A binder for this site on a peptidylprolyl isomerase has to deal with mixed chemistry: aromatic and aliphatic side chains lie beside acidic and basic ones and a glycine-rich loop with exposed backbone. The binder here was a nanobody of 119 residues. All structures and binding outcomes below were computed, and none was measured.

Target sequence: MGVTKETITPGNGTNYPKPGDTVTMHYTGTLENGKKFDSSRDRNEYFVTKIGVGKVIKGWDEGVPQMSLGERAKLTITPDYGYGAAGVGNGLIPGNATLIFDVELIKIN

Starting nanobody: QVQLQESGGGLVQSGGSLRLSCAASRNIDDLSVMGWYRQAPGNQRELVASINRLGIIKYVDSVKGRFTISRDIAENTVYLQMNSLNPEDTAVYYCKGELIRGLEIDDYWGKGTQVTVSS

Computed backbone of the complex, before any changes:
């Protein structure tokens, strides 16, 4: 239930984001069937946001703090920790979708 | 930051056609959803048509069969082809872009272009 993390590339194992920290990331989001719906990597643009404060989906707010600086990980996010029954983007992410994010934590603060 | 600029509005007779263009300051393929909205005086701004990154298109019922939204990624431009216009289509038409990142939805609006349909 919620979010699970599978490490792809280990981080430094010592520096983890705390609620309210600003994180700099790359991500690629896919549906369970492998269909990509978004990627900061395709835009060649880091994603910068506050973590742990409700600015991002719950799966990220709970999953990204489990990553240490430099880590790349796969986050698998249930619909209730994602975009729920409504989805987003006029079908870009359908309702009740499990989300798979390949996330790389580049910078904390 | 994305800047959007509409063009192609004007005065047209009922039954006529216009093509609106929305030029973007960055690659429109980066945006999650692009769309056209319109606002007649005294009314709320309403969706006319949208197209998302996957090519899924929505139209409001009153324009189906008459309006066509499309994108030219090479030109960073979104179009609205408006055929069989009637006076009820008179409004300021706005281009909108959305970038969806988590719960952060960044909305970018153009300044609008007037479309006036005379009877």
């Amino acid at each position: 239930m919620g979010v699970t993390k599978e490490t792809i590339t280990p981080g430094n194992g010592t520096n983890y984001p705390k609620p309210g920290d600003t994180v700099t990331m790359h991500y690629t989001g896919t549906l369970e069937n492998g269909k990509k719906f978004d990627s900061s990597r395709d835009r060649n643009e880091y994603f910068v946001t506050k973590i742990g404060v409700g600015k991002v989906i719950k799966g990220w707010d709970e999953g990204v703090p489990q990553m240490s600086l430099g880590e790349r990980a796969k986050l698998t996010i249930t619909p209730d920790y994602g975009y729920g029954a409504a989805g987003v983007g006029n079908g870009l992410i359908p309702g009740n979708a499990t989300l798979i994010f390949d996330v790389e934590l580049i910078k904390i603060n | 930051q994305v800047q959007l600029q509409e063009s192609g509005g004007g005065l047209v007779q009922s039954g006529g056609s216009l093509r609106l263009s929305c030029a973007a300051s960055r690659n429109i393929d980066d945006l999650s959803v692009m769309g056209w909205y319109r606002q007649a005086p005294g009314n709320q701004r309403e969706l006319v048509a949208s197209i998302n990154r996957l090519g899924i298109i929505k139209y409001v019922d009153s324009v189906k069969g008459r309006f066509t939204i499309s994108r030219d990624i090479a030109e960073n431009t979104v179009y609205l082809q408006m055929n069989s216009l009637n006076p009820e289509d008179t409004a300021v038409y706005y281009c909108k872009g959305e970038l969806i990142r988590g719960l952060e939805i960044d909305d970018y609006w153009g300044k609008g272009t007037q479309v006036t349909v005379s009877s």

Residues are numbered sequentially along each chain, without an antibody numbering scheme. In the starting model, the binder's CDR1 lay against target R43, E45 and G89. CDR2 hydrogen-bonded to the target's G89–L92 loop and formed a salt bridge with its D38, while CDR3 reached target F47, K55, V56, I57, Y83 and V88. Each mutant was made from the best design so far and compared with it.

Introducing N52S+E104I into the binder greatly decreased its predicted affinity. Binder N52 in CDR2 had hydrogen-bonded to the backbone of target G89 and N90, and E104 in CDR3 had only grazed target K55. The mutant could not be placed reliably on the target. Serine may have been too short for those bonds, but the loss of the acidic side chain could also have mattered.

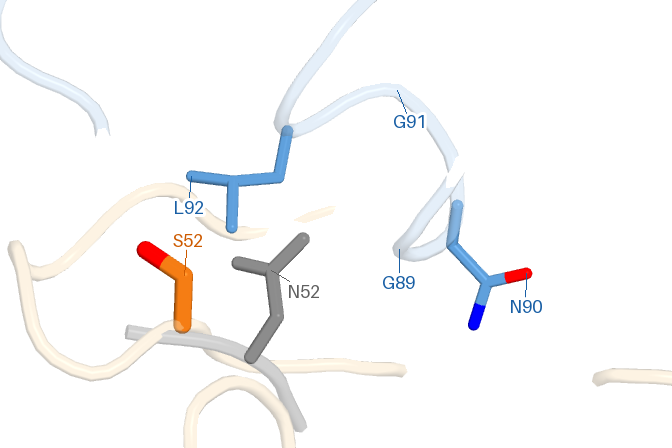
N52S near target G89, N90, G91 and L92, with the old side chain in gray, the new one in orange and target residues in blue. The close-ups each come from a single predicted structure, whose polar contacts are dashed; a bond that most other predictions lack is treated as absent in the text.

Grafting I56S+I100L onto the starting design loosened its modelled grip. In CDR2, binder I56 had rested against target G91, whereas serine only brushed N90. In CDR3, L100 kept the isoleucine's contact with target V88 and added Y83, and binder K58 gained a hydrogen bond to target N90. These gains may not have made up for the nonpolar surface lost at position 56, though neither mutation was tested alone.

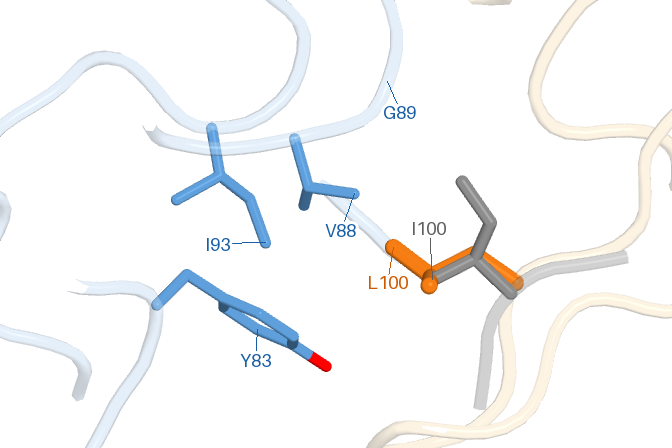
I100L beside target Y83, V88, G89 and I93.

The L54T mutant was predicted to be about as able to bind as the starting design. Binder L54 in CDR2 had touched target K35 and L92, and the smaller threonine kept only K35. That contact with L92 therefore seemed to contribute little. The mutation was not kept.

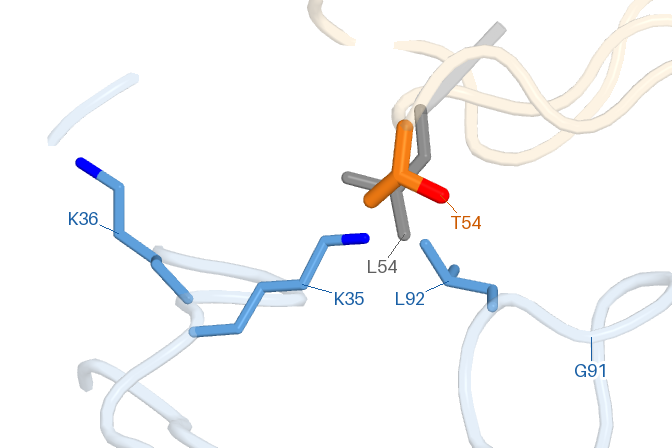
L54T with target K35, K36, G91 and L92.

The computed effect of L99Q+E104Y on binding was a reduction. Both CDR3 residues had been at the edge of the interface, binder L99 just reaching target R43 and E104 just reaching K55. The mutant had no dependable bound structure, and such slight starting contacts did not explain the loss.

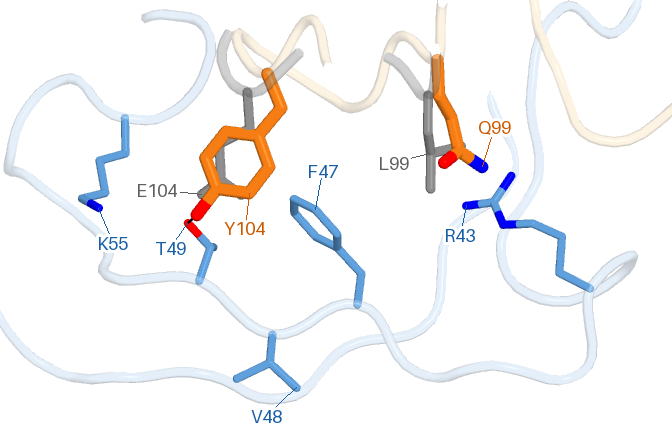
L99Q+E104Y near target R43, F47, V48 and K55.

Carrying D30N+N52T, the binder was predicted to form a stronger interaction than the starting design. Binder N30 in CDR1 lay against target R43, as the aspartate had. T52 gave up the asparagine's backbone hydrogen bonds and instead met target L92, a nonpolar partner suited to threonine's methyl group.

Other contacts shifted too. Binder R53 gained a salt bridge with target D42 but lost its hydrogen bond to the F37 backbone, and binder I56 eased away from target G91. Binder R101 came against target R43, while binder R26 no longer sat near that like charge. The benefit could not be assigned to either mutation, and the pair became the best design so far.

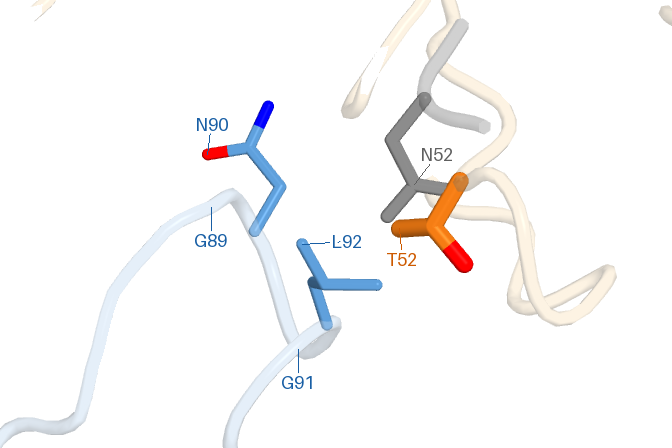
N52T next to target G89, N90, G91 and L92.

Introducing V33N+L99E into that design sharply lowered its predicted affinity. Binder V33 in CDR1 had rested on target G89, and L99 now lay against target R43. Although glutamate might have paired with that arginine, no convincing complex emerged. Replacing nonpolar contacts with groups that are costly to strip of water was one possible cause.

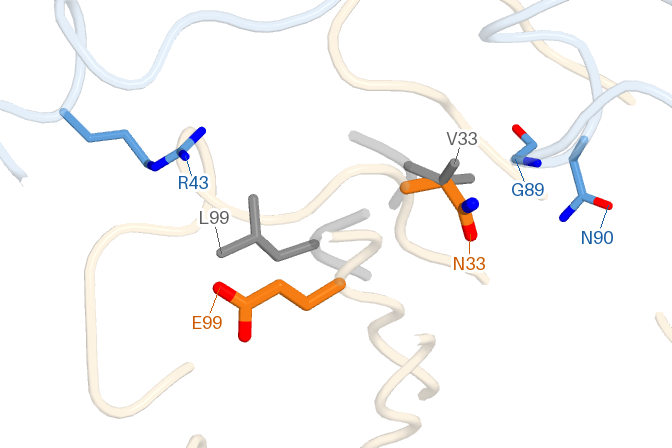
V33N+L99E near target R43, G89 and N90.

Grafting L103V onto the best design so far loosened its modelled grip severely. Binder L103 in CDR3 had nestled against target K55, V56 and I57, and valine still touched the same residues. The contacts alone did not explain the loss, although a shorter side chain that branches next to the backbone may have fitted less snugly.

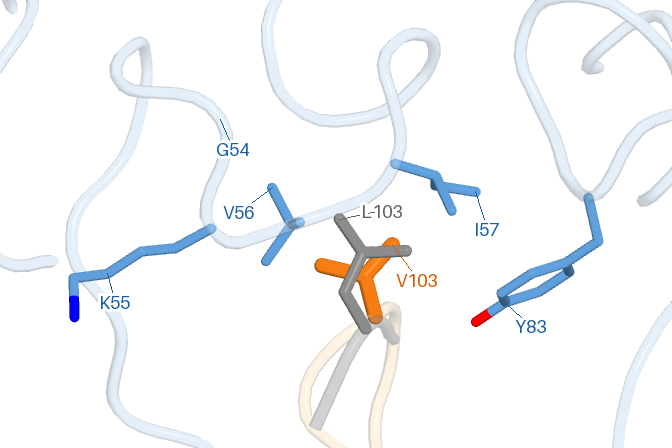
L103V with target K55, V56, I57 and Y83.

The I100T+G102Y mutant was expected to be much less able to bind. Binder I100 had covered target V88, and the backbone of G102, also in CDR3, had hydrogen-bonded to target Y83. The mutant's position on the target was uncertain. Threonine offered V88 less nonpolar surface, and tyrosine's rigid ring and hydroxyl may have been hard to accommodate, but their effects could not be separated.

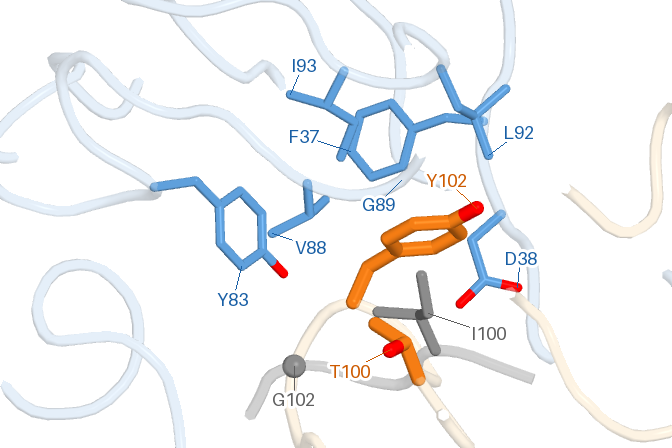
I100T+G102Y among target F37, D38, Y83, V88 and L92.

The computed effect of S50T+R53Y was a large reduction in binding. In CDR2, binder S50 had hydrogen-bonded to target N90, and R53 had formed salt bridges with target D38 and D42 despite the nearby positive charge of K36. No trustworthy bound structure was obtained. Tyrosine could not have replaced the salt bridges, and threonine's extra methyl may also have disturbed the bond to N90.

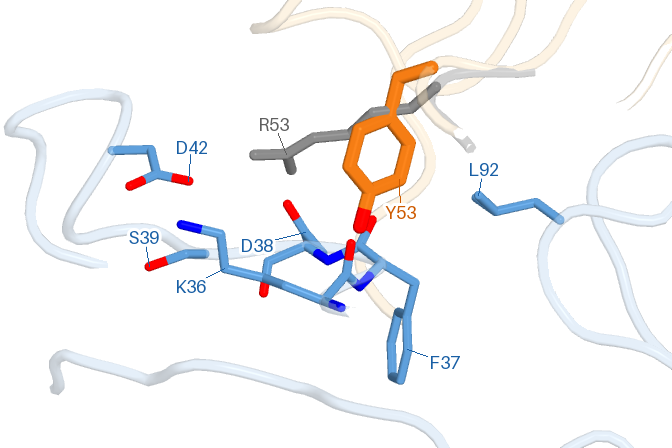
R53Y laid onto the earlier design's pose, near target K36, F37, D38 and D42.

Carrying L54F+L103Y, the binder formed a far weaker predicted interaction. Binder L54 had touched target K35 and L92, and L103 the target's K55–I57 stretch. With aromatic rings at both positions, the binder found no well-defined placement. Either ring may have been too bulky for a space that had accepted leucine.

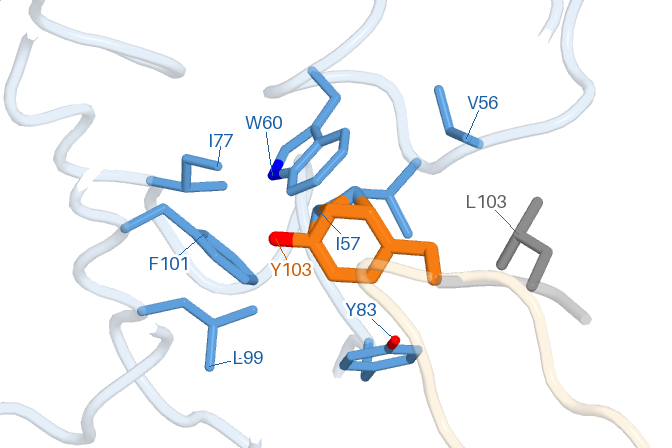
L103Y with target V56, I57, W60, Y83 and F101.

Introducing T52Q greatly decreased the predicted affinity. Binder T52 had sat against target L92, and the glutamine mutant could not be positioned with any certainty. Since this was a single mutation, it suggested that a long polar side chain fitted poorly beside this loop, where the shorter asparagine and threonine had both been accommodated.

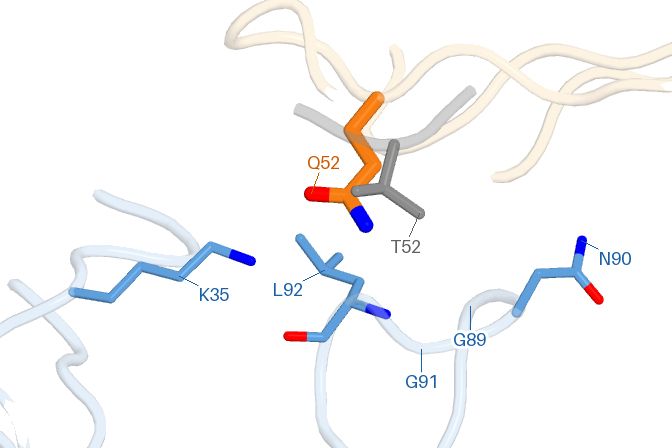
T52Q beside target K35, G89, N90, G91 and L92.

Grafting I56V onto the best design so far improved its modelled grip. Binder I56 had by then only skimmed target N90, G91 and L92, whereas valine settled against G91. Glycine has no side chain, so a compact nonpolar group could probably lie close to the loop's backbone. I56V was carried forward with D30N+N52T.

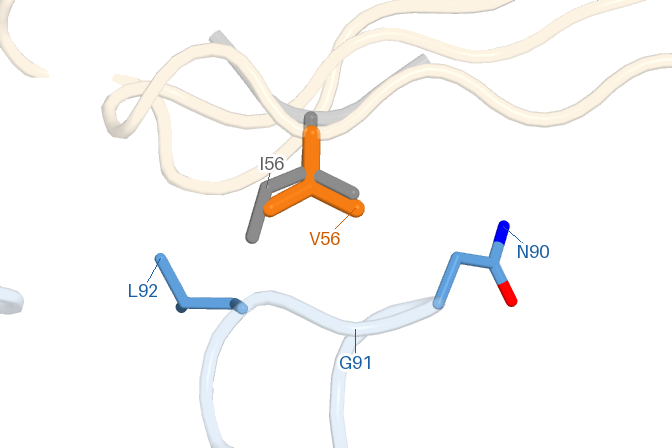
I56V next to target N90, G91 and L92.

The L103Q mutant was predicted to be far less able to bind. Glutamine still reached target K55, V56 and I57, as the binder's leucine had, but it put a polar amide against a largely nonpolar surface, probably at a cost in lost hydration. Binder R53 also exchanged one like-charged neighbor, target K36, for another, R43.

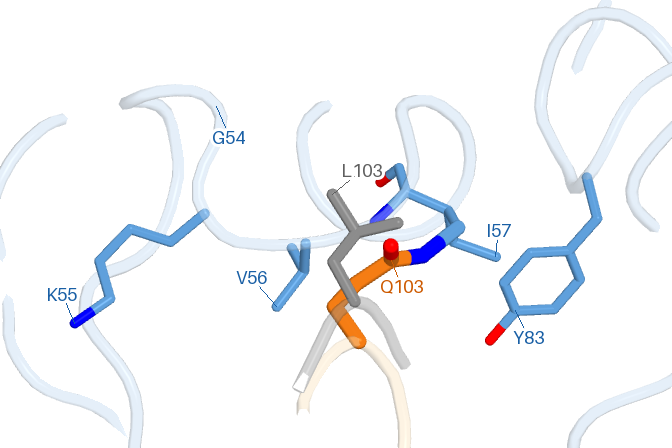
L103Q with target K55, V56, I57 and Y83.

The computed effect of G102L on binding was a large improvement. Binder G102 had offered only its backbone hydrogen bond to target Y83. Leucine kept that bond and reached into a pocket formed by target Y27, F47, V56, I57, W60 and F101, while binder E104 gained contact with target F47. Filling this hydrophobic hollow without sacrificing the hydrogen bond most likely accounted for the gain. G102L joined the best design so far.

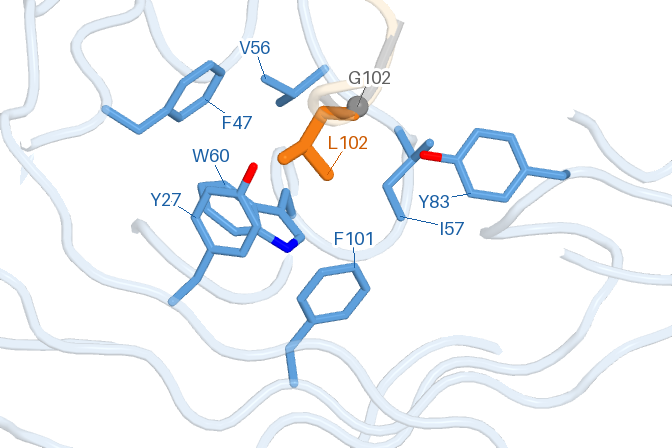
G102L among target Y27, F47, V56, I57, W60, Y83 and F101.

Carrying L103V on this new background, the binder formed a weaker predicted interaction. Valine touched only target V56, losing the leucine's contacts with K55 and I57, and binder N30 lost a contact with target D42. The penalty was milder than before, perhaps because binder L102 now anchored the loop, but valine again appeared too short.

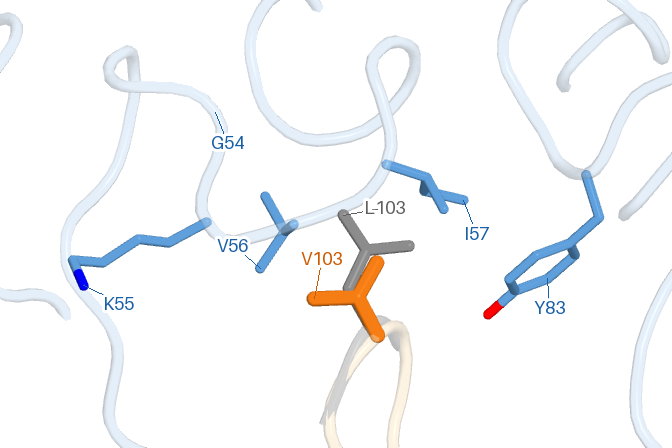
L103V near target G54, K55, V56, I57 and Y83.

Introducing V56Y+L103W decreased the predicted affinity by a wide margin. Binder V56 had fitted against target G91, and L103 against target K55, V56 and I57. The bound arrangement of the mutant could not be established. Both replacements were much larger, so crowding at either position was plausible.

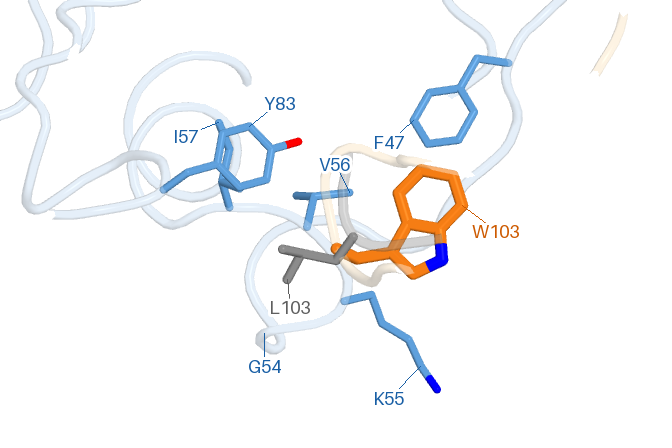
L103W beside target F47, K55, V56, I57 and Y83.

Grafting R101K+L102F onto the best design so far greatly loosened its modelled grip. Binder R101 had lain against target F47 and, despite their like charges, R43, while lysine kept only R43. F102 touched the same pocket residues as leucine and retained the backbone bond to target Y83. However, binder L103 lost target I57, E104 lost target F47, and N30 lost target D42. The larger ring may have displaced CDR3, or the arginine's flat guanidinium group may have been needed against F47.

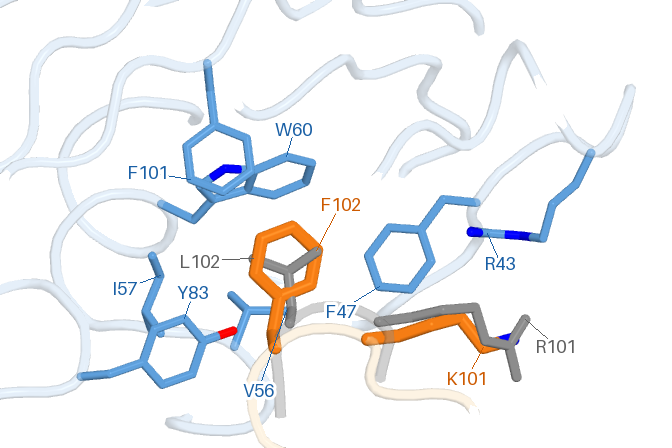
R101K+L102F with target R43, F47, W60, Y83 and F101.

The L54R+V56I mutant was expected to be much less able to bind. Binder L54 had been touching target K35, F37 and L92. Arginine exchanged K35 for K36 and added hydrogen bonds to the backbone of target G91 and L92, while binder I56 touched G91 as valine had. Binder R53 regained a salt bridge with target D38 but came near R43, and binder N30 lost target D42. Extra positive charge beside the target's lysines may have outweighed the new bonds, although the mutant also undid the favorable I56V.

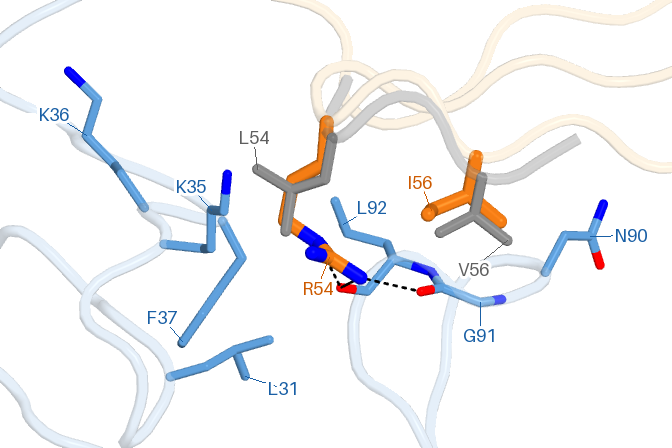
L54R+V56I near target K35, K36, F37, G91 and L92.

The best design overall carried D30N+N52T+I56V+G102L. It was predicted to bind far better than the starting nanobody, and its interface was modelled with confidence.

Final nanobody: QVQLQESGGGLVQSGGSLRLSCAASRNIDNLSVMGWYRQAPGNQRELVASITRLGVIKYVDSVKGRFTISRDIAENTVYLQMNSLNPEDTAVYYCKGELIRLLEIDDYWGKGTQVTVSS

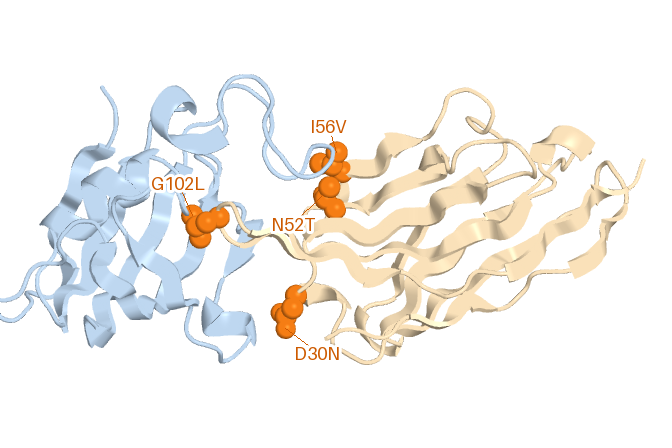
The whole final complex, with the target in pale blue, the binder in pale orange and the side chains that differ from the start as orange spheres.

The predictions favored, above all, neighboring leucines in CDR3. The one at binder position 102 filled the pocket of target Y27, F47, V56, I57, W60 and F101 while its backbone bonded to Y83. The one at 103 covered target K55–I57, where shorter or polar replacements fared poorly. Around them, the best model retained binder I100 against target V88 and R101 against target F47.

Along the target's G89–L92 loop, the predictions favored compact side chains: valine at binder position 56 and, in combination with N30, threonine at 52, alongside the original V33 and S50. Binder R53 supplied a positive charge for the target's D38 and D42 patch, and position 54 tolerated either leucine or threonine. The models argued against glutamine at 52 or 103 and, less directly because they came in paired mutations, against aromatic rings at 102 or 103 and added positive charge near target K35 and K36.